The target is a bacterial peptidase A2 domain-containing protein, and the sequence used here may be only one domain of it.

Target sequence: MSIEFPLRQKRTPFGLVSDPKIPVTIRLLRGDRRYYFLLDTGADFSLAPRRLAHQVGLDWEQLRASQVIGVEQRGVNARVGRLPIRVGPLDFTVRCFFVDALRTPFILGRADFLDHLILHIDPSARRIILDDIP

Starting minibinder, 86 residues: QKKREKEILEALLKIYDALDNRVDSEDGDDVDAKGKKVKLTKSDLKKLRSKVQELYEEAKKNGMNPRLISMAEFLIDMVDELLKEQ

Computed backbone of the complex, before any changes:
């Protein structure tokens, strides 16, 4: 099975670069909401801000504590939980680090997601293709 | 007390959802935001902070579910950080 998304560009001080973000639907306690997640083959696990853990109904105090290396030369506190997501017509549950900070990038990593598909980033066609989905 | 805990949970979640648009609109990586959003003003944030503080104090006073305490504490921190950004 294949799912396609547009590959958009973002402007940087050094020119345009591809921006491989896809829309991900997440069921919050108050209803579904769409978030754009960066597809990141360099990330072992998915990443989201702590507020999302609260919004989906995870019990923050029960999540397993961990550390993520932060910008201030020390780890930023995070907790690991399971995050159900919808990508196109398909549902996944991914292990996700919820970072204890106001702003955290939304990232889909390898565990429970990219390791189970073929990712095509096609700049000439301006397409992202999630292929060979089981 | 269970009914009131549910009301507080709903109120806190409503504020979390409202803040998503404010935090996301500060992210320079958003490439195709659709739909018009009403950005929360500094005055709106102060009102939200006062409301969360009230709910937090009520939850603590009545020994309510620790999840509500945790949610309210982080929400206050989020609003305070947004207020500093102006």
């Amino acid at each position: 099975m294949s799912i396609e998304f547009p590959l958009r560009q973002k402007r940087t001080p050094f020119g345009l670069v591809s921006d491989p973000k896809i829309p991900v639907t997440i069921r919050l306690l108050r209803g579904d909401r769409r978030y754009y997640f960066l597809l990141d083959t360099g990330a072992d696990f998915s990443l989201a801000p702590r507020r999302l853990a609260h919004q989906v109904g995870l019990d923050w105090e029960q999540l397993r504590a961990s550390q993520v290396i932060g910008v201030e030369q020390r780890g930023v506190n995070a907790r690991v939980g399971r995050l159900p997501i919808r990508v196109g017509p398909l549902d996944f549950t991914v292990r996700c680090f919820f970072v204890d900070a106001l702003r955290t990038p939304f990232i889909l990593g390898r565990a429970d997601f990219l390791d189970h598909l073929i990712l095509h980033i096609d700049p000439s066609a301006r397409r992202i293709i999630l292929d060979d989905i089981p | 007390q269970k009914k009131r805990e549910k009301e507080i949970l709903e109120a806190l979640l409503k504020i979390y959802d409202a803040l998503d648009n404010r935090v996301d609109s500060e992210d320079g990586d958003d490439v195709d935001a659709k739909g018009k959003k009403v950005k929360l003003t500094k005055s709106d944030l102060k009102k939200l902070r006062s409301k969360v503080q009230e709910l937090y104090e009520e939850a603590k006073k009545n020994g309510m579910n620790p999840r509500l305490i945790s949610m309210a504490e982080f929400l206050i921190d989020m609003v305070d950080e947004l207020l500093k950004e102006q």

The site on the target is rich in arginine. It includes a helical stretch with R50, R51, H54 and Q55, a strand running from R33 to Y36, and loops bearing L29, R30, L102 and R103. The starting binder meets it mainly through helices 1 and 3.

All structures and effects on binding are computed predictions, not measurements. Each mutant is made from and compared with the template, meaning the best design so far.

## Mutant 1: R67Q, F74H

Under R67Q and F74H, predicted binding to the target is better. Both replacements lie in helix 3. Q67 stays against target D59, and its hydrogen bond moves from the backbone of target G57 to that of L58. H74 keeps the phenylalanine's contacts with target R50 and R51 and adds H54. A smaller, polar ring may suit this polar patch, though neither replacement is tested alone. This mutant becomes the template.

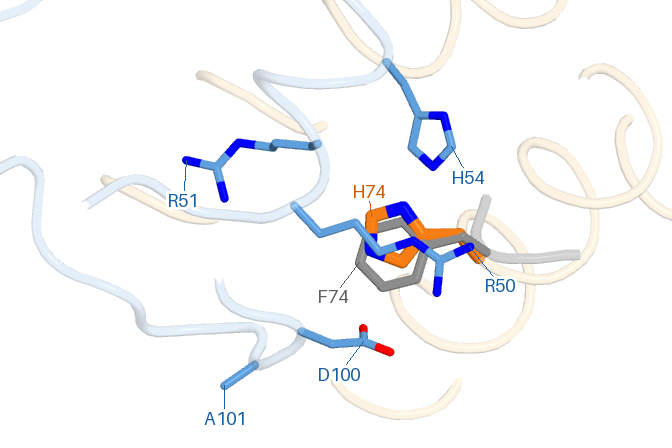
F74H, with the old side chain in gray, the new one in orange, and target residues including R50, R51 and H54 in blue. Throughout, dashed lines are the polar contacts of just the one model drawn; the description keeps to bonds found in a majority of the models.

## Mutant 2: K46Q, E81Q

In the modelled complex, the K46Q and E81Q variant binds about as favorably as the template. Position 46, in helix 2, has no lasting contact with the target as either residue. In helix 3, Q81 rests on target L102 as the glutamate does, suggesting that this contact needs no charge. Neither replacement is kept.

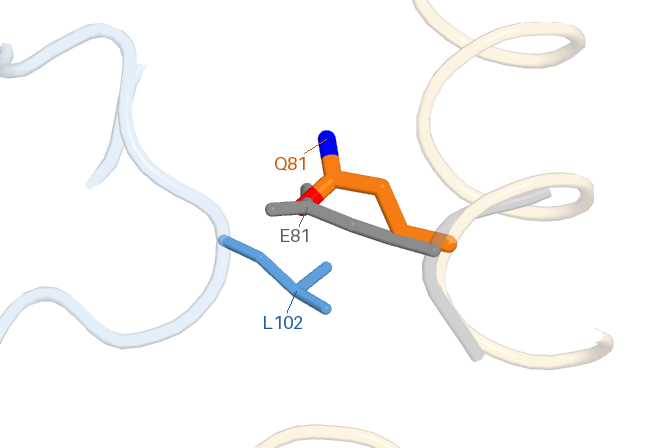
E81Q beside target L102.

## Mutant 3: K14L, D17G

K14L with D17G is a large predicted loss for binding. In the template's helix 1, K14 lies against target R30, while D17 forms a salt bridge with that arginine and a hydrogen bond to target Q55. The mutant cannot be placed reliably on the target. Glycine removes the carboxylate and tends to destabilize helices, which makes it the likelier cause. The template stays.

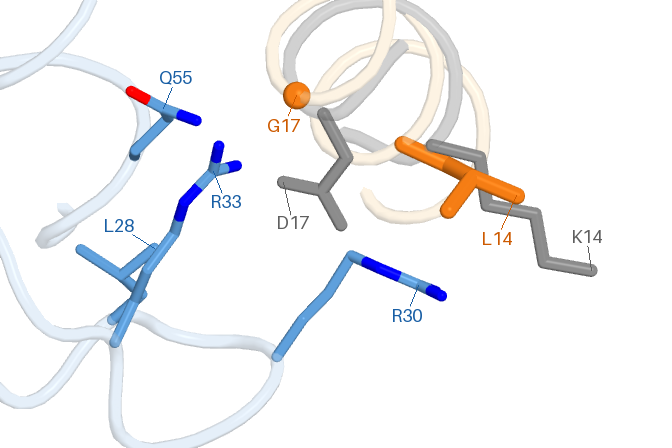
D17G and K14L laid onto the template's pose, near target R30, R33 and Q55.

## Mutant 4: L13I, L82I

L13I and L82I, applied to the template, are expected to yield a looser binder. In helix 1, I13 still meets target L29 and R30, but in helix 3, I82 only grazes the leucine's partner, target L102. Binder V23 also loses that partner, and binder E10 loses its salt bridge to target R30. Branching next to the backbone may fit these helical positions less well. Both replacements are dropped.

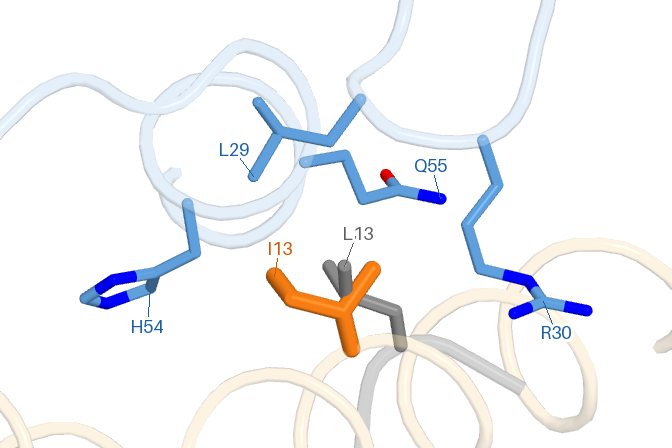
L13I with target L29, R30, H54 and Q55.

## Mutant 5: K14P, V23W

Under K14P and V23W, computed binding is worse. P14 still touches target R30, but proline may distort helix 1. Further along that helix, W23 retains target R51 and L102 but gives up the valine's contact with R103. Binder D24 switches its salt bridge from target R51 to R33, perhaps displaced by the bulky ring. Either replacement could be responsible, and neither is kept.

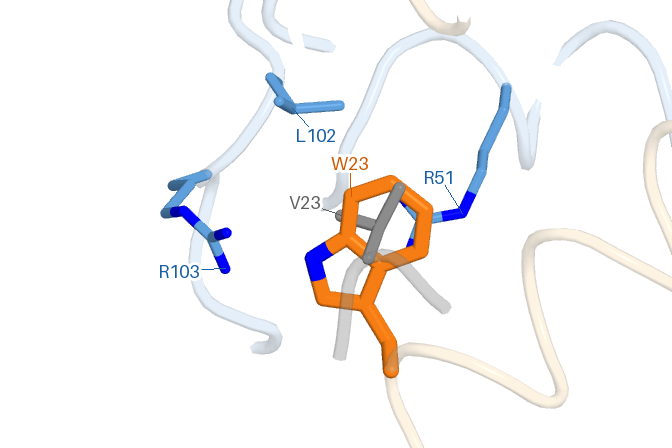
V23W with target R51, L102 and R103.

## Mutant 6: V23I, D30L

In the predicted complex, the V23I and D30L variant binds more favorably than the template. Binder D30, in a loop, has no stable target partner, whereas L30 lies against target R33 and Y35. Leucine plausibly suits the aromatic ring and the arginine's hydrocarbon stem. I23 holds target R51 and L102 but releases R103, which gains a salt bridge with binder E26. The new loop contact is an appealing explanation, though the two replacements are not separated. This mutant becomes the template.

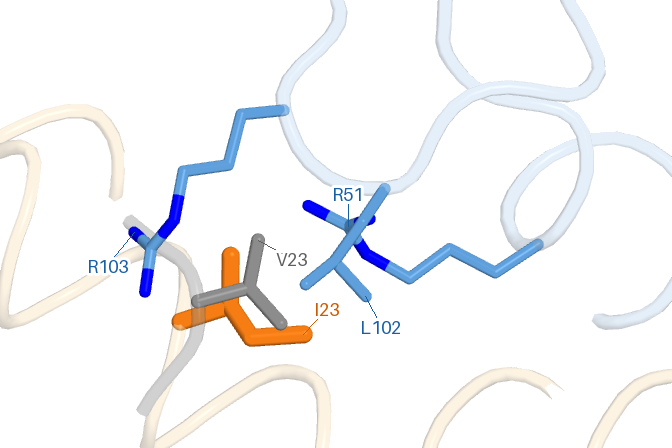
V23I with target R51, L102 and R103.

## Mutant 7: E10P, S70D

E10P with S70D is predicted to be roughly binding-neutral. In helix 1, P10 trades a salt bridge with target R30 for a glancing contact. In helix 3, S70 hydrogen-bonds to target R50 and E61. D70 instead forms a salt bridge with target R50 and touches W60, but sits near the negative E61, so attraction and repulsion may cancel. The template is unchanged.

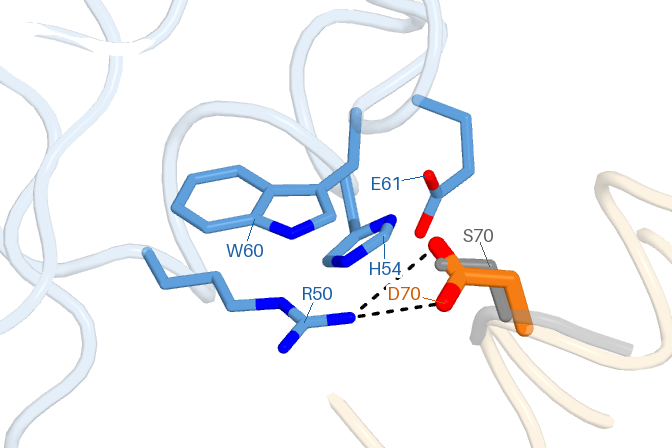
S70D among target R50, H54, W60 and E61.

## Mutant 8: I23H, S70Q

I23H and S70Q together yield a much looser binder in the prediction. The binder shifts on the target: H23 leaves target R51 and L102 and only brushes K21, while Q70 leaves target R50 and E61 and scarcely reaches P13. Binder D24 also loses its salt bridge to target R51. A polar ring at 23, a longer side chain at 70, or both may disfavor the original placement. The mutant is set aside.

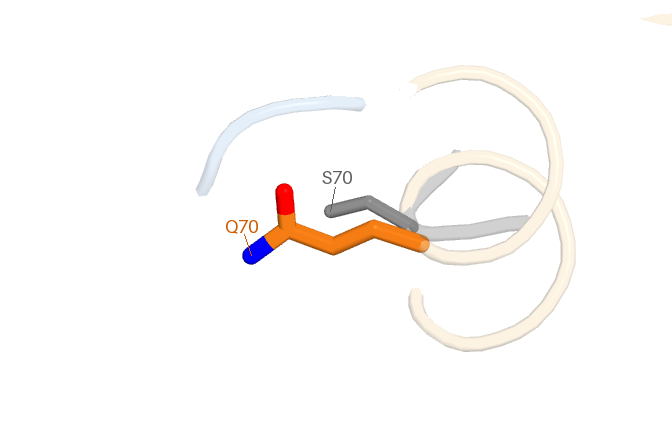
S70Q, with the template laid onto the mutant's pose.

## Mutant 9: L30V, H74Y

Under L30V and H74Y, modelled binding is far worse. V30 still meets target R33 and Y35, and Y74 still meets target R50, R51 and H54. Elsewhere, binder D24 loses target F106, and binder S70 loses a backbone hydrogen bond with target R50. These modest changes do not explain so large a drop. Valine may be too short or tyrosine too bulky, and neither is carried forward.

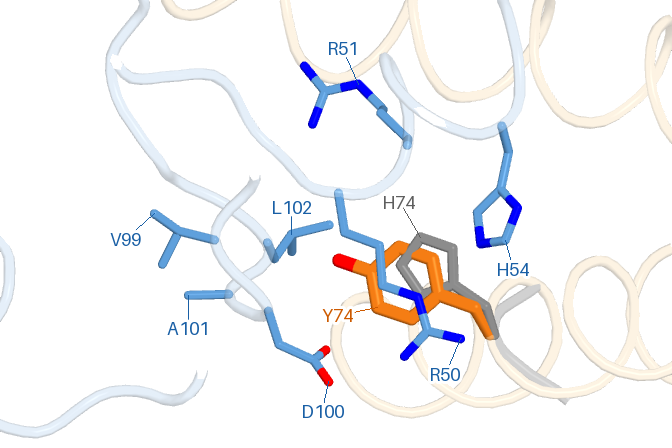
H74Y with target residues including R50, R51, H54 and L102.

## Mutant 10: K14D, Y16S

In the computed complex, the K14D and Y16S variant binds less favorably than the template. D14 turns a like-charge pairing with target R30 into a salt bridge. Nearby in helix 1, however, Y16 spreads over target R51, H54 and Q55, whereas S16 only hydrogen-bonds to Q55. Losing the ring's broad surface probably outweighs the improved charge match. The template stands.

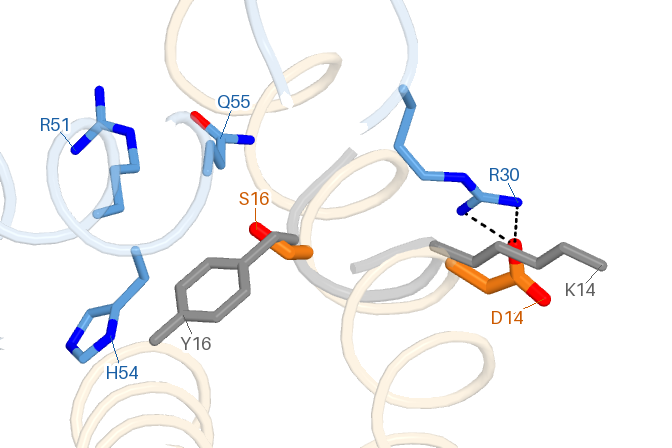
Y16S and K14D with target R30, R51, H54 and Q55.

## Mutant 11: D32S, S70F

D32S with S70F is a large loss for computed binding. The replacements remove the loop carboxylate that pairs with target R34 and the small hydroxyl side chain beside target R50 and E61. No dependable arrangement of the complex emerges, so the new contacts are unknown. Crowding at binder position 70 would fit both mutant 8 and the tolerance of the shorter aspartate, but D32S may contribute. Both are discarded.

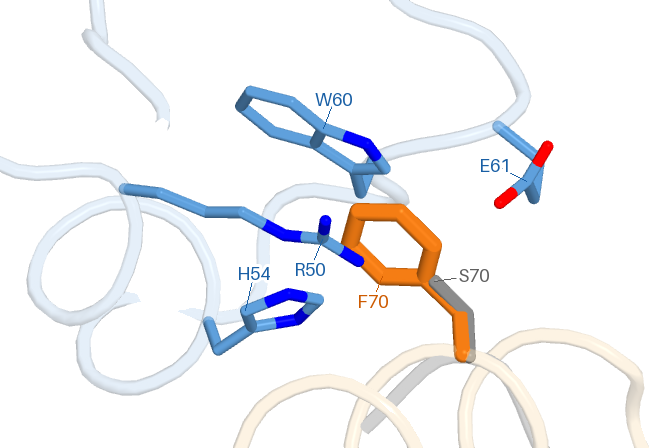
S70F laid onto the template's pose, with target R50, H54, W60 and E61.

## Mutant 12: K14E, D20S

K14E and D20S, applied to the template, yield a binder predicted to be about equivalent. E14 gains a salt bridge with target R30. In helix 1, D20 pairs with target R33 and R51 and contacts Y35 and Q55, while S20 offers only a hydrogen bond to R33. The gain may offset the loss, or D20 may matter less than its contacts suggest. The template is retained.

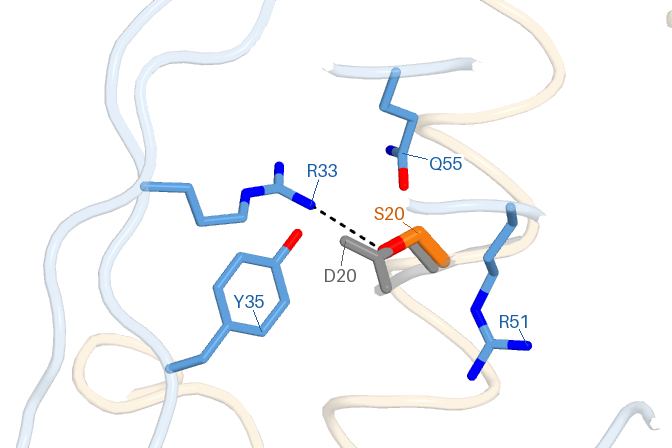
D20S with target R33, Y35, R51 and Q55.

## Mutant 13: E10F, K14F

Under E10F and K14F, predicted binding is essentially unaffected. Both rings lie against target R30, replacing the attraction from E10 and the repulsion from K14, which may be an even trade. Tolerance of a hydrophobic residue at 14 also points toward D17G as the problem in mutant 3. Neither ring is adopted.

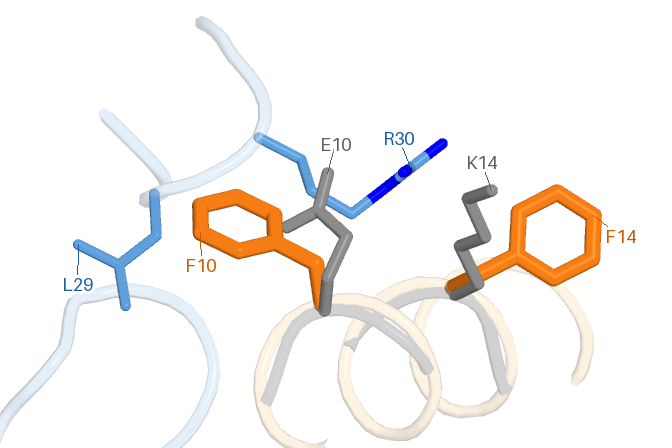
E10F and K14F beside target L29 and R30.

## Mutant 14: D17N, E26H

When the complex is modelled, the D17N and E26H variant binds far less favorably than the template. These helix 1 replacements remove the carboxylates that pair with target R30 and R103, respectively, and the binder's placement becomes uncertain. Asparagine nearly preserves aspartate's shape, so the charge at 17 may be what matters, although E26H cannot be excluded. The template stays.

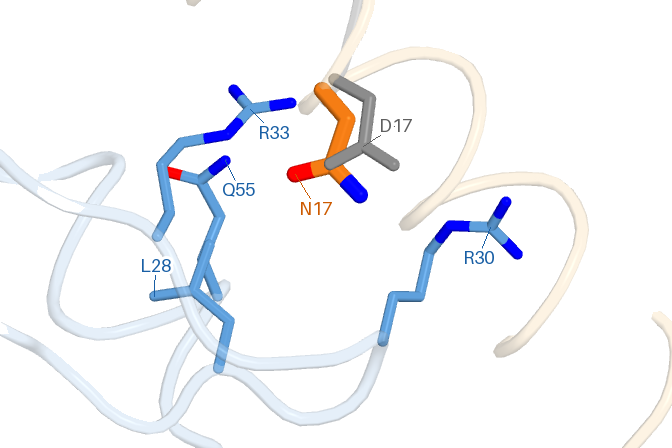
D17N laid onto the template's pose, near target R30, R33 and Q55.

## Mutant 15: E10Q, D29T

E10Q with D29T is expected to be about binding-neutral. Q10 hydrogen-bonds to target R30 in place of the salt bridge. In the binder's loop, T29 gives up the aspartate's salt bridge to target K21 but keeps the backbone pairing with target Y36 and the contact with F106. Those retained contacts may count for more than the charge. Neither replacement is carried forward.

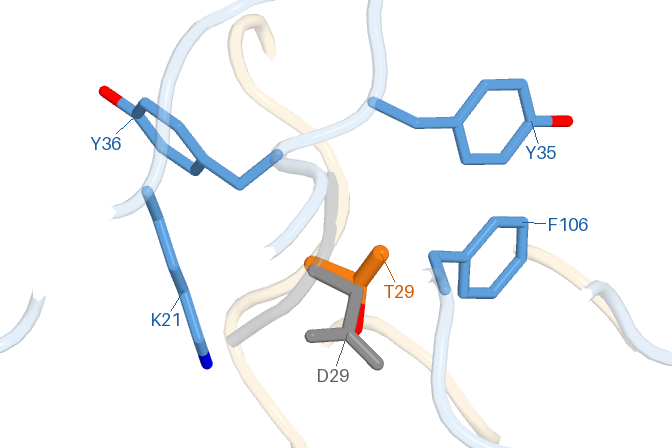
D29T with target K21, Y35, Y36 and F106.

## Mutant 16: I23M, L82V

I23M and L82V, applied together, are predicted to yield a looser binder. M23 keeps target R51 and L102 and also reaches R103, while V82 stays on L102. However, binder D24 loses its salt bridge to target R51 and its contact with F106. Methionine may disturb its neighbor as tryptophan seems to, or branching at 82 may again be unfavorable. The mutant is dropped.

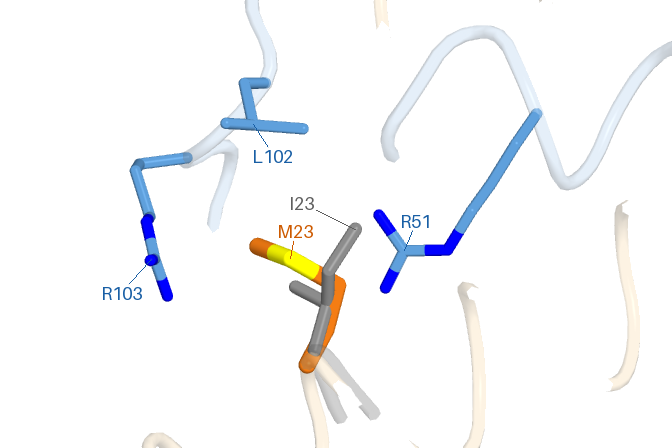
I23M with target R51, L102 and R103.

## The final design

Mutant 6 is the best overall. It carries V23I, D30L, R67Q and F74H, and is predicted to bind far better than the starting design, with a confidently modelled interface.

Final sequence: QKKREKEILEALLKIYDALDNRIDSEDGDLVDAKGKKVKLTKSDLKKLRSKVQELYEEAKKNGMNPQLISMAEHLIDMVDELLKEQ

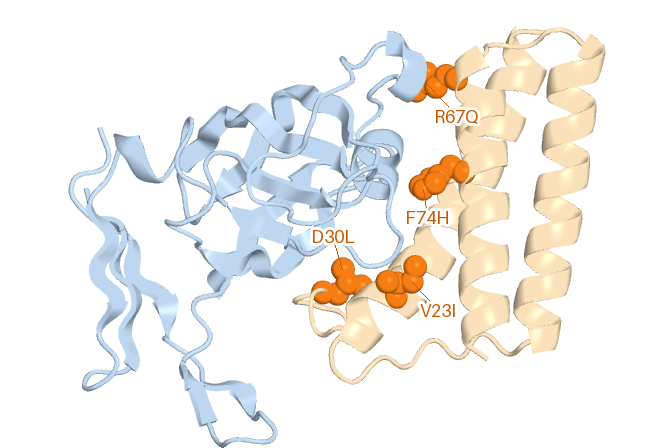
The final complex, with the target in pale blue, the binder in pale orange, and the side chains that differ from the start as orange spheres.

## What this target wants

The predictions favor acidic side chains facing the target's arginines, supported by closely fitted packing. Because every mutant carries two replacements, preferences at single positions remain inferences.

In binder helix 1, they favor aspartate at 17 for target R30, an aromatic ring at 16 across target R51, H54 and Q55, and a compact aliphatic residue at 23 against target R51 and L102. Acids at binder 24 and 26 pair with target R51 and R103. In the binder's loop, leucine is favored at 30, flanked by backbone hydrogen bonds from 29 and 31 to the target's strand. In helix 3, the favored set is glutamine at 67, a small polar residue at 70, histidine at 74 and leucine at 82.

Binder positions 10, 14, 29, 46 and 81 accept some variation, as does 20 alongside K14E. The predictions argue against removing the charge at 17 or the ring at 16, placing long or aromatic side chains at 23 or 70, using isoleucine or valine at 82, and combining valine at 30 with tyrosine at 74.